Target, gamma-glutamylcyclotransferase from Paludibaculum: MATFETEFLFVYGTLMSGVDNQWSLRLWRACGQPSEAKVPGRLYTLGGYPGMKDPLDGEAAWVHGQLAQLPDSPALLADLDAYEGDEFVRLRRTATLRDGRIVPVQVYMYQPEVDENQRIWSGRFTFAQ

Starting nanobody, numbered sequentially along the chain: QVQLVESGGGLVQAGGSLKVSCAASGRSISYSALAWFRQAPGKEREFVSGIRSSGYAKYADSVKGRFTISRDNTKNTVSLQMDSLKPEDTAVYYCAAAKEGYGILYLADEYDYWGQGTQVTVSS

A model of the two together, with the target as the first chain:
């Protein structure tokens, strides 16, 4: 039986395409064009960047973001893990694309406790510009 | 333009405590990552501690358990409480701030603004 293996990283904040920082730029130069997707979850503002939590049991909540097709580059993933830091853990989840396809993804999940007043109810993080 | 001014440095006996503070002016630091770096004579500047806008903090291994970084967004300050001080902690301590509230806290290149430093001297 083949083990489940993901080719995609789901990004929903500072790593999204078009964000002005070197880490987003490095990611997208390595991965090509983004695909729009959503993952079950709750989104929170952390003071200029977001963090994602799992939905509550039975909750229909979505985080919207992009899929990056990961190259075979352990160094890239190590650099992204360093960028996200211990605040996040990269875990496997399932994403739904715009056309309805369901794919396995990796996603940075926020570890510390959150205040519900920080909830981004739309599930979409936007930078104030 | 942001200006950062450190204060609270001085001379302290080994085993003692000291608090250094950094006041920012020109903009709010509420959405900034903040850090302390230090440089002893003849040595390279090294990371001491950093804190994201979320409150997530990171410490150099050499200071874990002895130093505590904190931020006060209402006073526009970041502070470093230094306990159990050792002669090896002797250095000029620099406050740093990024434009953004995230990033790799221990990398100096992540920070856009720097203070002029405050001297901390730990005598044996």
């Amino acid at each position: 039986m083949a083990t489940f293996e993901t080719e995609f990283l789901f990004v929903y904040g500072t790593l999204m395409s078009g964000v002005d920082n070197q880490w987003s730029l490095r990611l997208w130069r390595a991965c090509g064009q983004p695909s729009e997707a959503k993952v079950p979850g709750r989104l929170y503002t952390l003071g200029g960047y977001p963090g994602m939590k799992d939905p509550l049991d039975g909750e229909a909540a979505w985080v919207h973001g992009q899929l990056a097709q990961l190259p075979d580059s352990p160094a890239l993933l190590a650099d992204l893990d360093a960028y996200e830091g211990d605040e996040f853990v990269r875990l496997r989840r399932t994403a739904t694309l715009r056309d309805g396809r369901i794919v396995p993804v990796q996603v940075y999940m926020y570890q510390p406790e959150v205040d519900e007043n920080q909830r981004i109810w739309s599930g979409r993080f936007t930078f104030a510009q | 333009q942001v200006q950062l001014v450190e204060s609270g440095g001085g001379l302290v006996q080994a085993g003692g405590s000291l608090k250094v503070s950094c006041a920012a002016s020109g903009r709010s630091i509420s959405y900034s990552a903040l850090a302390w770096f230090r440089q002893a004579p003849g040595k390279e500047r090294e990371f001491v501690s950093g804190i994201r806008s979320s409150g997530y903090a990171k410490y150099a291994d050499s200071v874990k358990g002895r130093f505590t970084i904190s931020r006060d967004n209402t006073k526009n300050t970041v502070s470093l409480q230094m306990d159990s001080l050792k002669p090896e902690d002797t250095a000029v301590y620099y406050c740093a701030a990024a434009k953004e509230g995230y990033g790799i806290l221990y990398l100096a290149d992540e920070y856009d603004y720097w203070g002029q430093g405050t001297q901390v001297t730990v005598s044996s």

All structures and binding outcomes here were predicted by computation, and none was measured.

Round 1 swapped R52L in the binder's CDR2, which according to the prediction made it far worse at holding the target. R52 had formed a salt bridge with target E87 and hydrogen bonds to the backbone of Y83 and E84. Leucine can do neither, and no reliable pose emerged, suggesting that the arginine was an anchor. The starting design stayed.

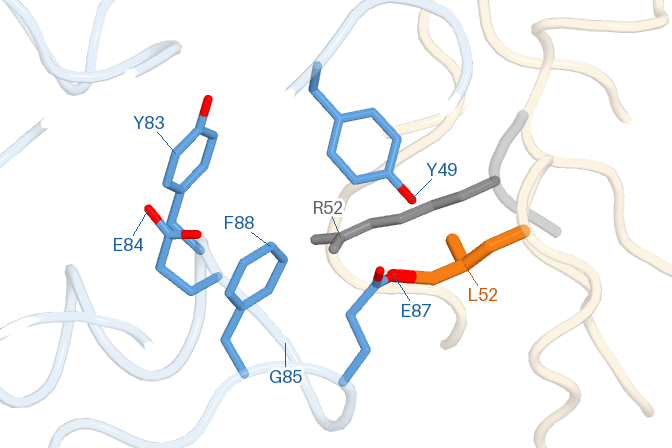
R52L near target Y83, E84 and E87, with the old side chain gray, the new one orange and target residues blue. The close-ups each come from a single predicted structure, whose polar contacts are dashed; the text counts only contacts that most of the models share.

In round 2, with Y56W/I104A, predicted binding got better. In CDR2, Y56 had rested against target loop residues D86 and E87; tryptophan lay against G85 and E87 and hydrogen-bonded to D86, as its ring NH allows. In CDR3, I104 had touched target W23, A82 and Y83, while the smaller alanine kept only Y83. Neither swap could be credited alone, and both were carried forward.

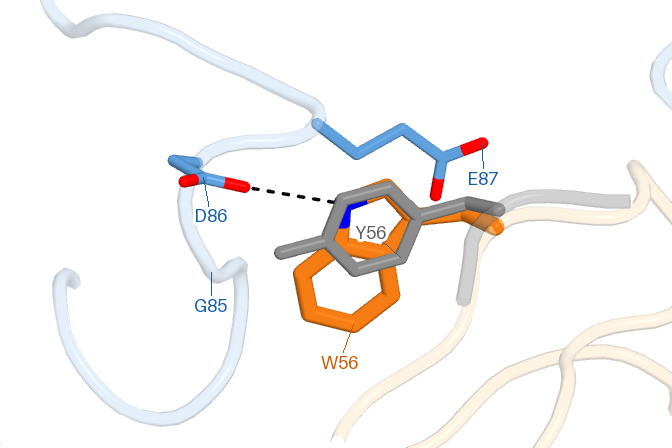
Y56W beside target G85, D86 and E87.

Round 3 introduced E100N in CDR3, and what came back was an improvement in predicted binding. E100 had made no steady contact, whereas asparagine grazed target D20, and binder Y102 gained contact with N21. Removing a negative charge near an acidic surface may have eased repulsion. This became the best design so far.

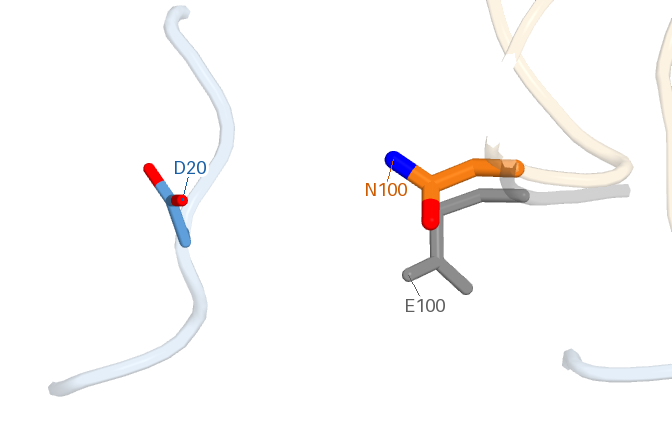
E100N near target D20.

After S54G in round 4, modelled binding moved downward from the best design so far. This CDR2 serine had packed against target Y49 and hydrogen-bonded to Y49 and E87. Glycine kept only the backbone hydrogen bond to L46, so the missing hydroxyl was a likely cause. Binder E110 also lost its hydrogen bond to target W23. The swap was dropped.

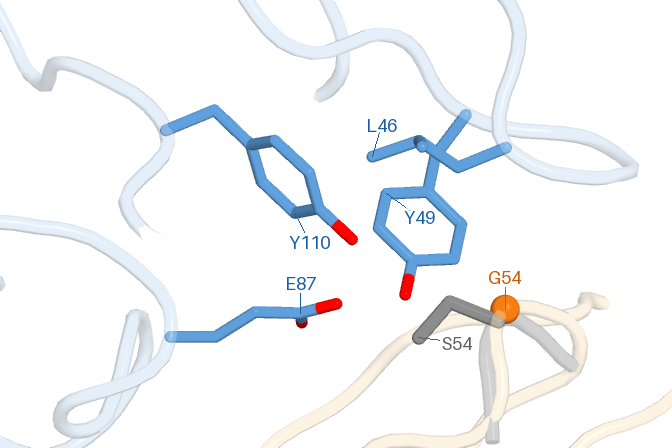
S54G among target L46, Y49 and E87.

Round 5 combined S54G/L107Y, predicted to make the binder far worse at holding the target. The serine's side-chain contacts and the E110 bond disappeared again, although binder Y31 gained target G48. In CDR3, tyrosine leaned on the target's helical W23 just as leucine had. The steeper fall than with S54G alone suggested that the larger ring fitted poorly, though the contacts did not show how. Neither swap was kept.

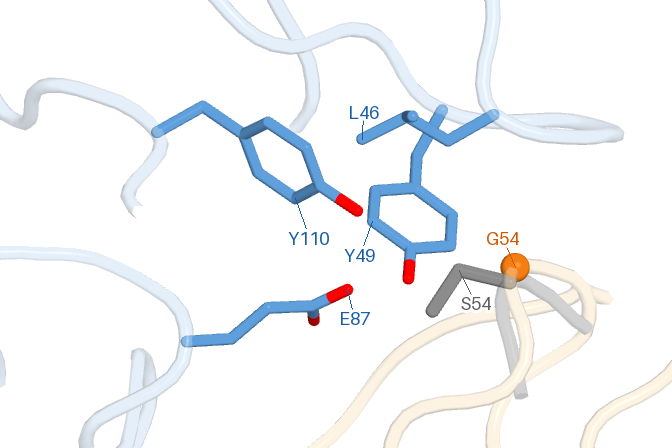
S54G with target L46, Y49 and E87.

With A33S/S54G in round 6, predicted binding got worse. Position 33 in CDR1 had no steady target contact as alanine or serine. G54 again held only the backbone of target L46, and binder S53 stopped packing against G47. The added serine offered no evident rescue, and the pair was discarded.

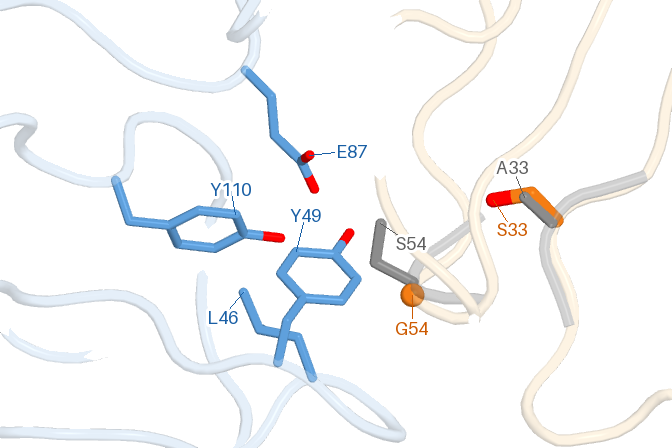
A33S/S54G, shown with target L46, Y49 and E87.

Round 7 brought Y102I/E110V into CDR3, and with it a large decline in predicted binding. Y102 had packed against target T14, N21, Y49 and Y83 and hydrogen-bonded to N21; isoleucine reached only the tyrosines. V110 merely brushed target W23, where glutamate had made a hydrogen bond. Binder W56 and A104 lost contacts too. Both swaps removed polar groups, so the blame could not be divided, and both were dropped.

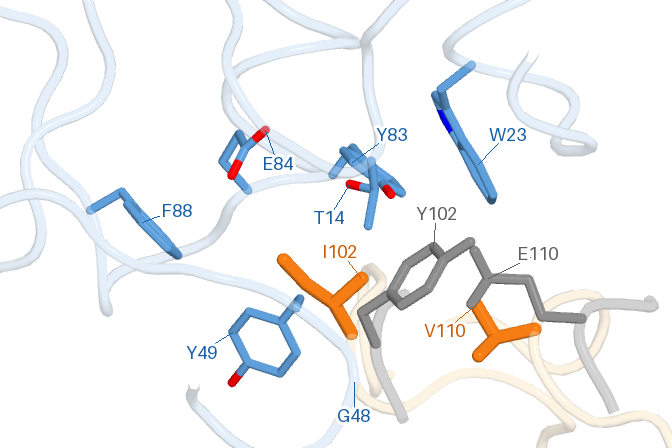
Y102I/E110V with target T14, W23, Y49 and Y83.

Following Y102K/G103L in round 8, modelled binding moved neither clearly up nor down. K102 gave up the tyrosine's contacts and only skimmed target D20 and N21. L103, however, packed against target Y49 and Y83, where glycine had hardly reached Y83, so it may have stood in for the lost ring. Binder Y31 also gained target G48 and A128, while the E110 bond vanished. The pair was not adopted.

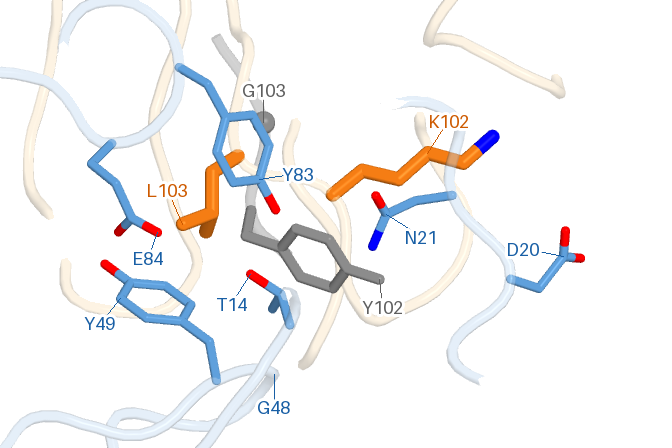
Y102K/G103L near target D20, N21, Y49 and Y83.

Round 9's K99R, in CDR3, left the binder about as good at holding the target, according to the prediction. Neither basic side chain made steady contact. Binder L107 and E110 lost their contacts with target W23 at no evident cost, hinting that these were secondary. K99 stayed.

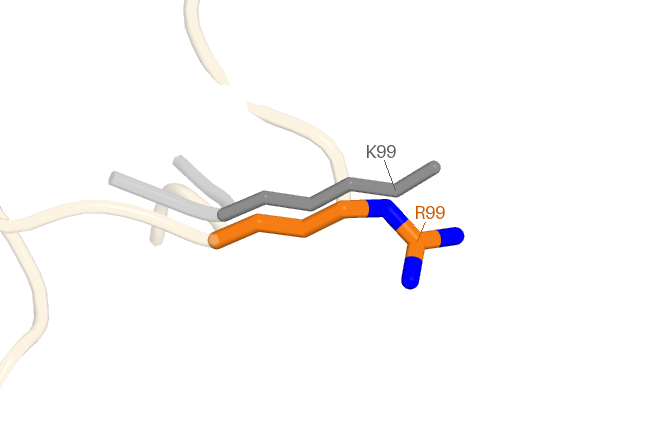
K99R, with no target residue close enough to draw.

When it came to S30I in round 10, predicted binding stayed roughly where it was. This CDR1 position had no steady target contact before or after, so the added hydrophobic surface apparently had nothing to cover. S30 was retained.

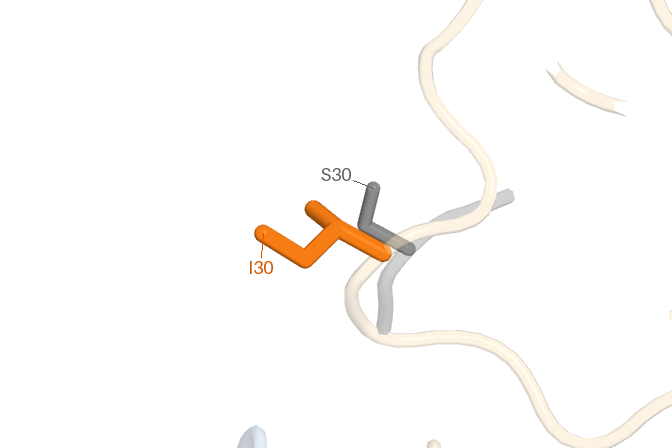
S30I, with no target residue near enough to show.

Round 11 introduced S53R/G103T, and the result was a large drop in predicted binding. S53 in CDR2 had hydrogen-bonded to the backbone of target L46 and G47; arginine only lay against G47, and neighbouring binder S54 lost its backbone bond to L46. T103, like glycine, scarcely touched target Y83, while binder Y102 traded N21 for E84 and F88. A long side chain may have unseated CDR2, though it was not tested alone. Both swaps were dropped.

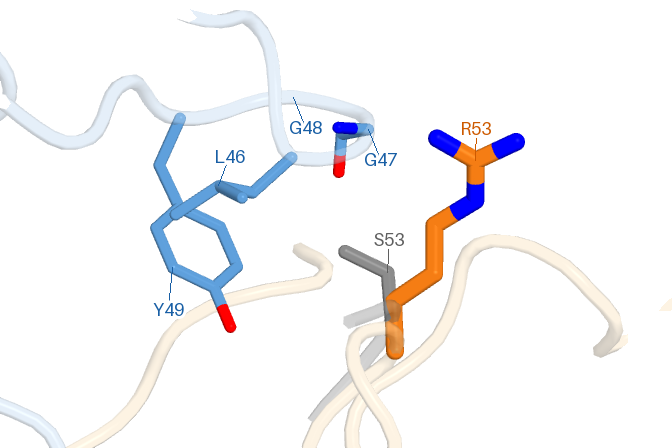
S53R against target L46, G47, G48 and Y49.

After S53D/D109V in round 12, modelled binding moved sharply downward. D53 still touched target G47 and bonded to the G48 backbone, but the serine's bonds were gone, as again was binder S54's backbone bond to L46. In CDR3, V109 grazed target Q22 as aspartate had. The repeated loss suggested that this glycine-rich target loop suited a small hydroxyl at 53, although V109 could have contributed. Neither was kept.

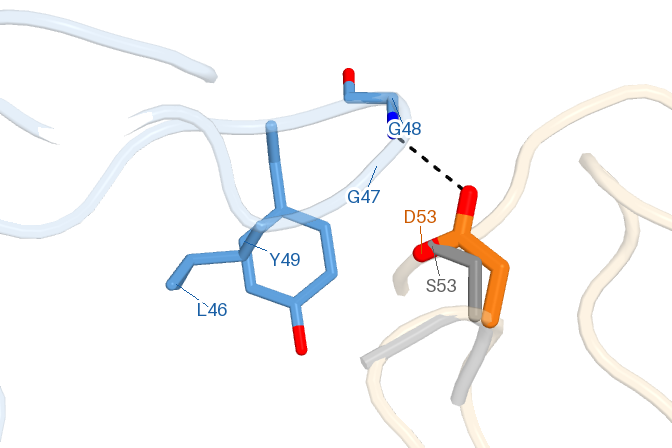
S53D against target L46, G47, G48 and Y49.

Round 13 tried R52Y/S54T, which by the prediction made the binder far worse at holding the target. Tyrosine could not reproduce R52's salt bridge to target E87, and threonine added a methyl where S54 had fitted against Y49. The pose was too uncertain to read new contacts. The result echoed round 1, but left threonine's own effect unknown, and the pair was discarded.

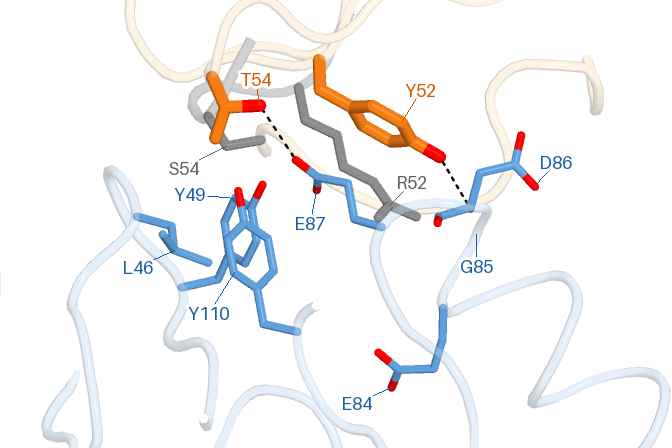
R52Y/S54T with target L46, Y49, E84 and E87.

With D109M in round 14, predicted binding got worse. Both side chains only brushed target Q22, and binder E110 lost its bond to W23. That bond had also disappeared in neutral rounds, so the contacts did not explain the decline. D109 stayed.

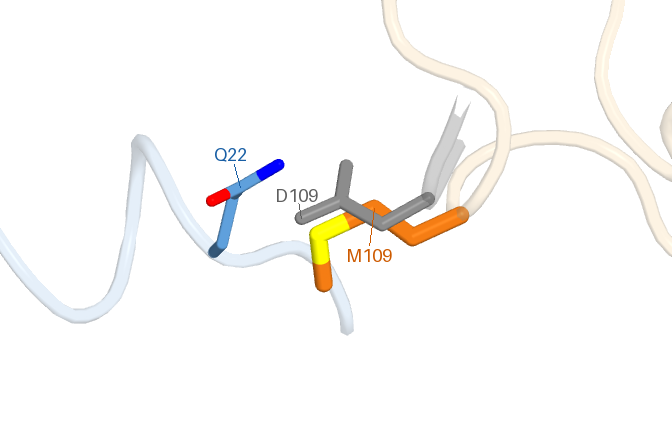
D109M near target Q22.

Round 15 introduced Y31R/Y102E and gave a decline in predicted binding. In CDR1, R31 extended the tyrosine's contact with target G47 to G48 and A128. E102 lost N21 but kept packing against target Y49 and Y83 and hydrogen-bonded to T14 and Y83. It also placed a negative charge close to target E84, a repulsion that may have outweighed the gains, though R31's share was unknown. Neither was kept.

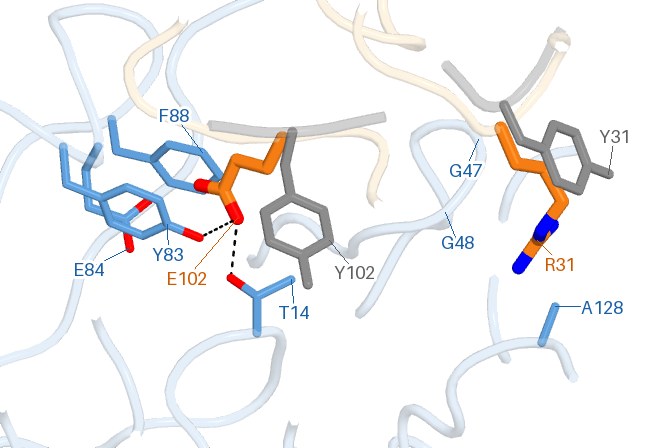
Y31R/Y102E with target T14, G47, G48, Y83, E84 and A128.

After S32N/Y102Q in round 16, modelled binding moved far upward from the best design so far. Position 32 in CDR1 made no steady contact either way. Q102 gave up the tyrosine's hold on target N21, kept packing against Y49 and Y83, and hydrogen-bonded to T14, Y83 and E84. Unlike glutamate, its neutral amide could donate a hydrogen bond to E84, a plausible source of the gain, although N32 may have helped indirectly. Binder Y31 gained target G48 and A128, and S53 shifted a backbone contact from G47 to G48. Both swaps were kept.

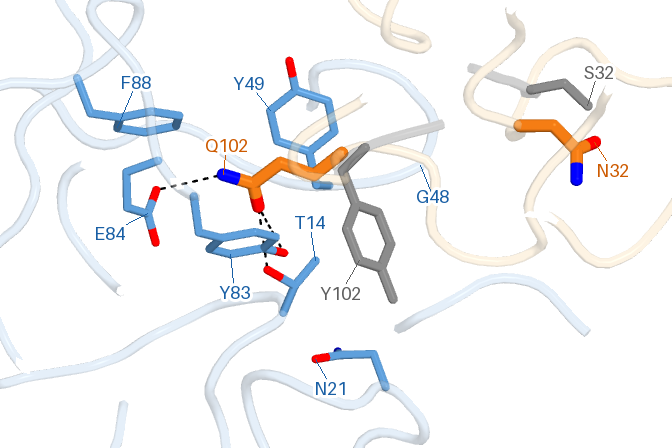
S32N/Y102Q with target T14, Y49, Y83 and E84.

The best design overall carried S32N/Y56W/E100N/Y102Q/I104A and was predicted to bind far better than the start, with a confidently modelled interface: QVQLVESGGGLVQAGGSLKVSCAASGRSISYNALAWFRQAPGKEREFVSGIRSSGWAKYADSVKGRFTISRDNTKNTVSLQMDSLKPEDTAVYYCAAAKNGQGALYLADEYDYWGQGTQVTVSS

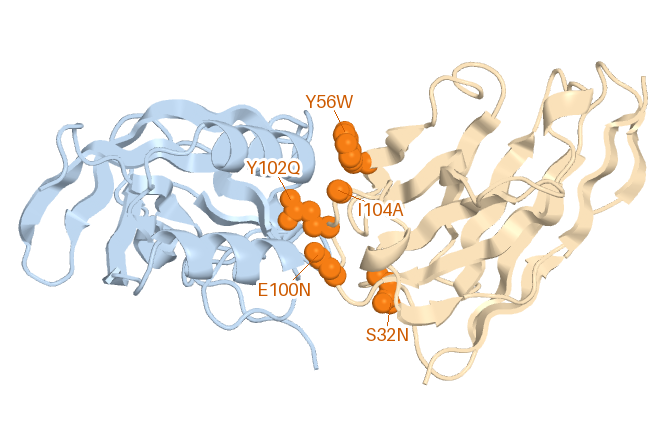
The final complex, with the target pale blue, the binder pale orange and side chains that differ from the start as orange spheres.

The predictions favored a binder that met the target's acidic E84 to E87 stretch with positive charge and hydrogen-bond donors. CDR2 appeared to carry much of the interface: arginine at 52 for target E87 and the nearby backbone, small serines at 53 and 54 for the L46 to Y49 loop, and tryptophan at 56 beside D86. In CDR3, they favored neutral amides, with N100 finally bonding to target Y83 and Q102 linking T14, Y83 and E84. Binder Y31 covered target G47 and G48, while A104, L107, D109 and E110 met the helix bearing Q22 and W23. Designs fared worse in the predictions when they lost R52 or the hydroxyl at 54, or carried charged residues at 53, hydrophobic ones at 109, or an acid facing target E84.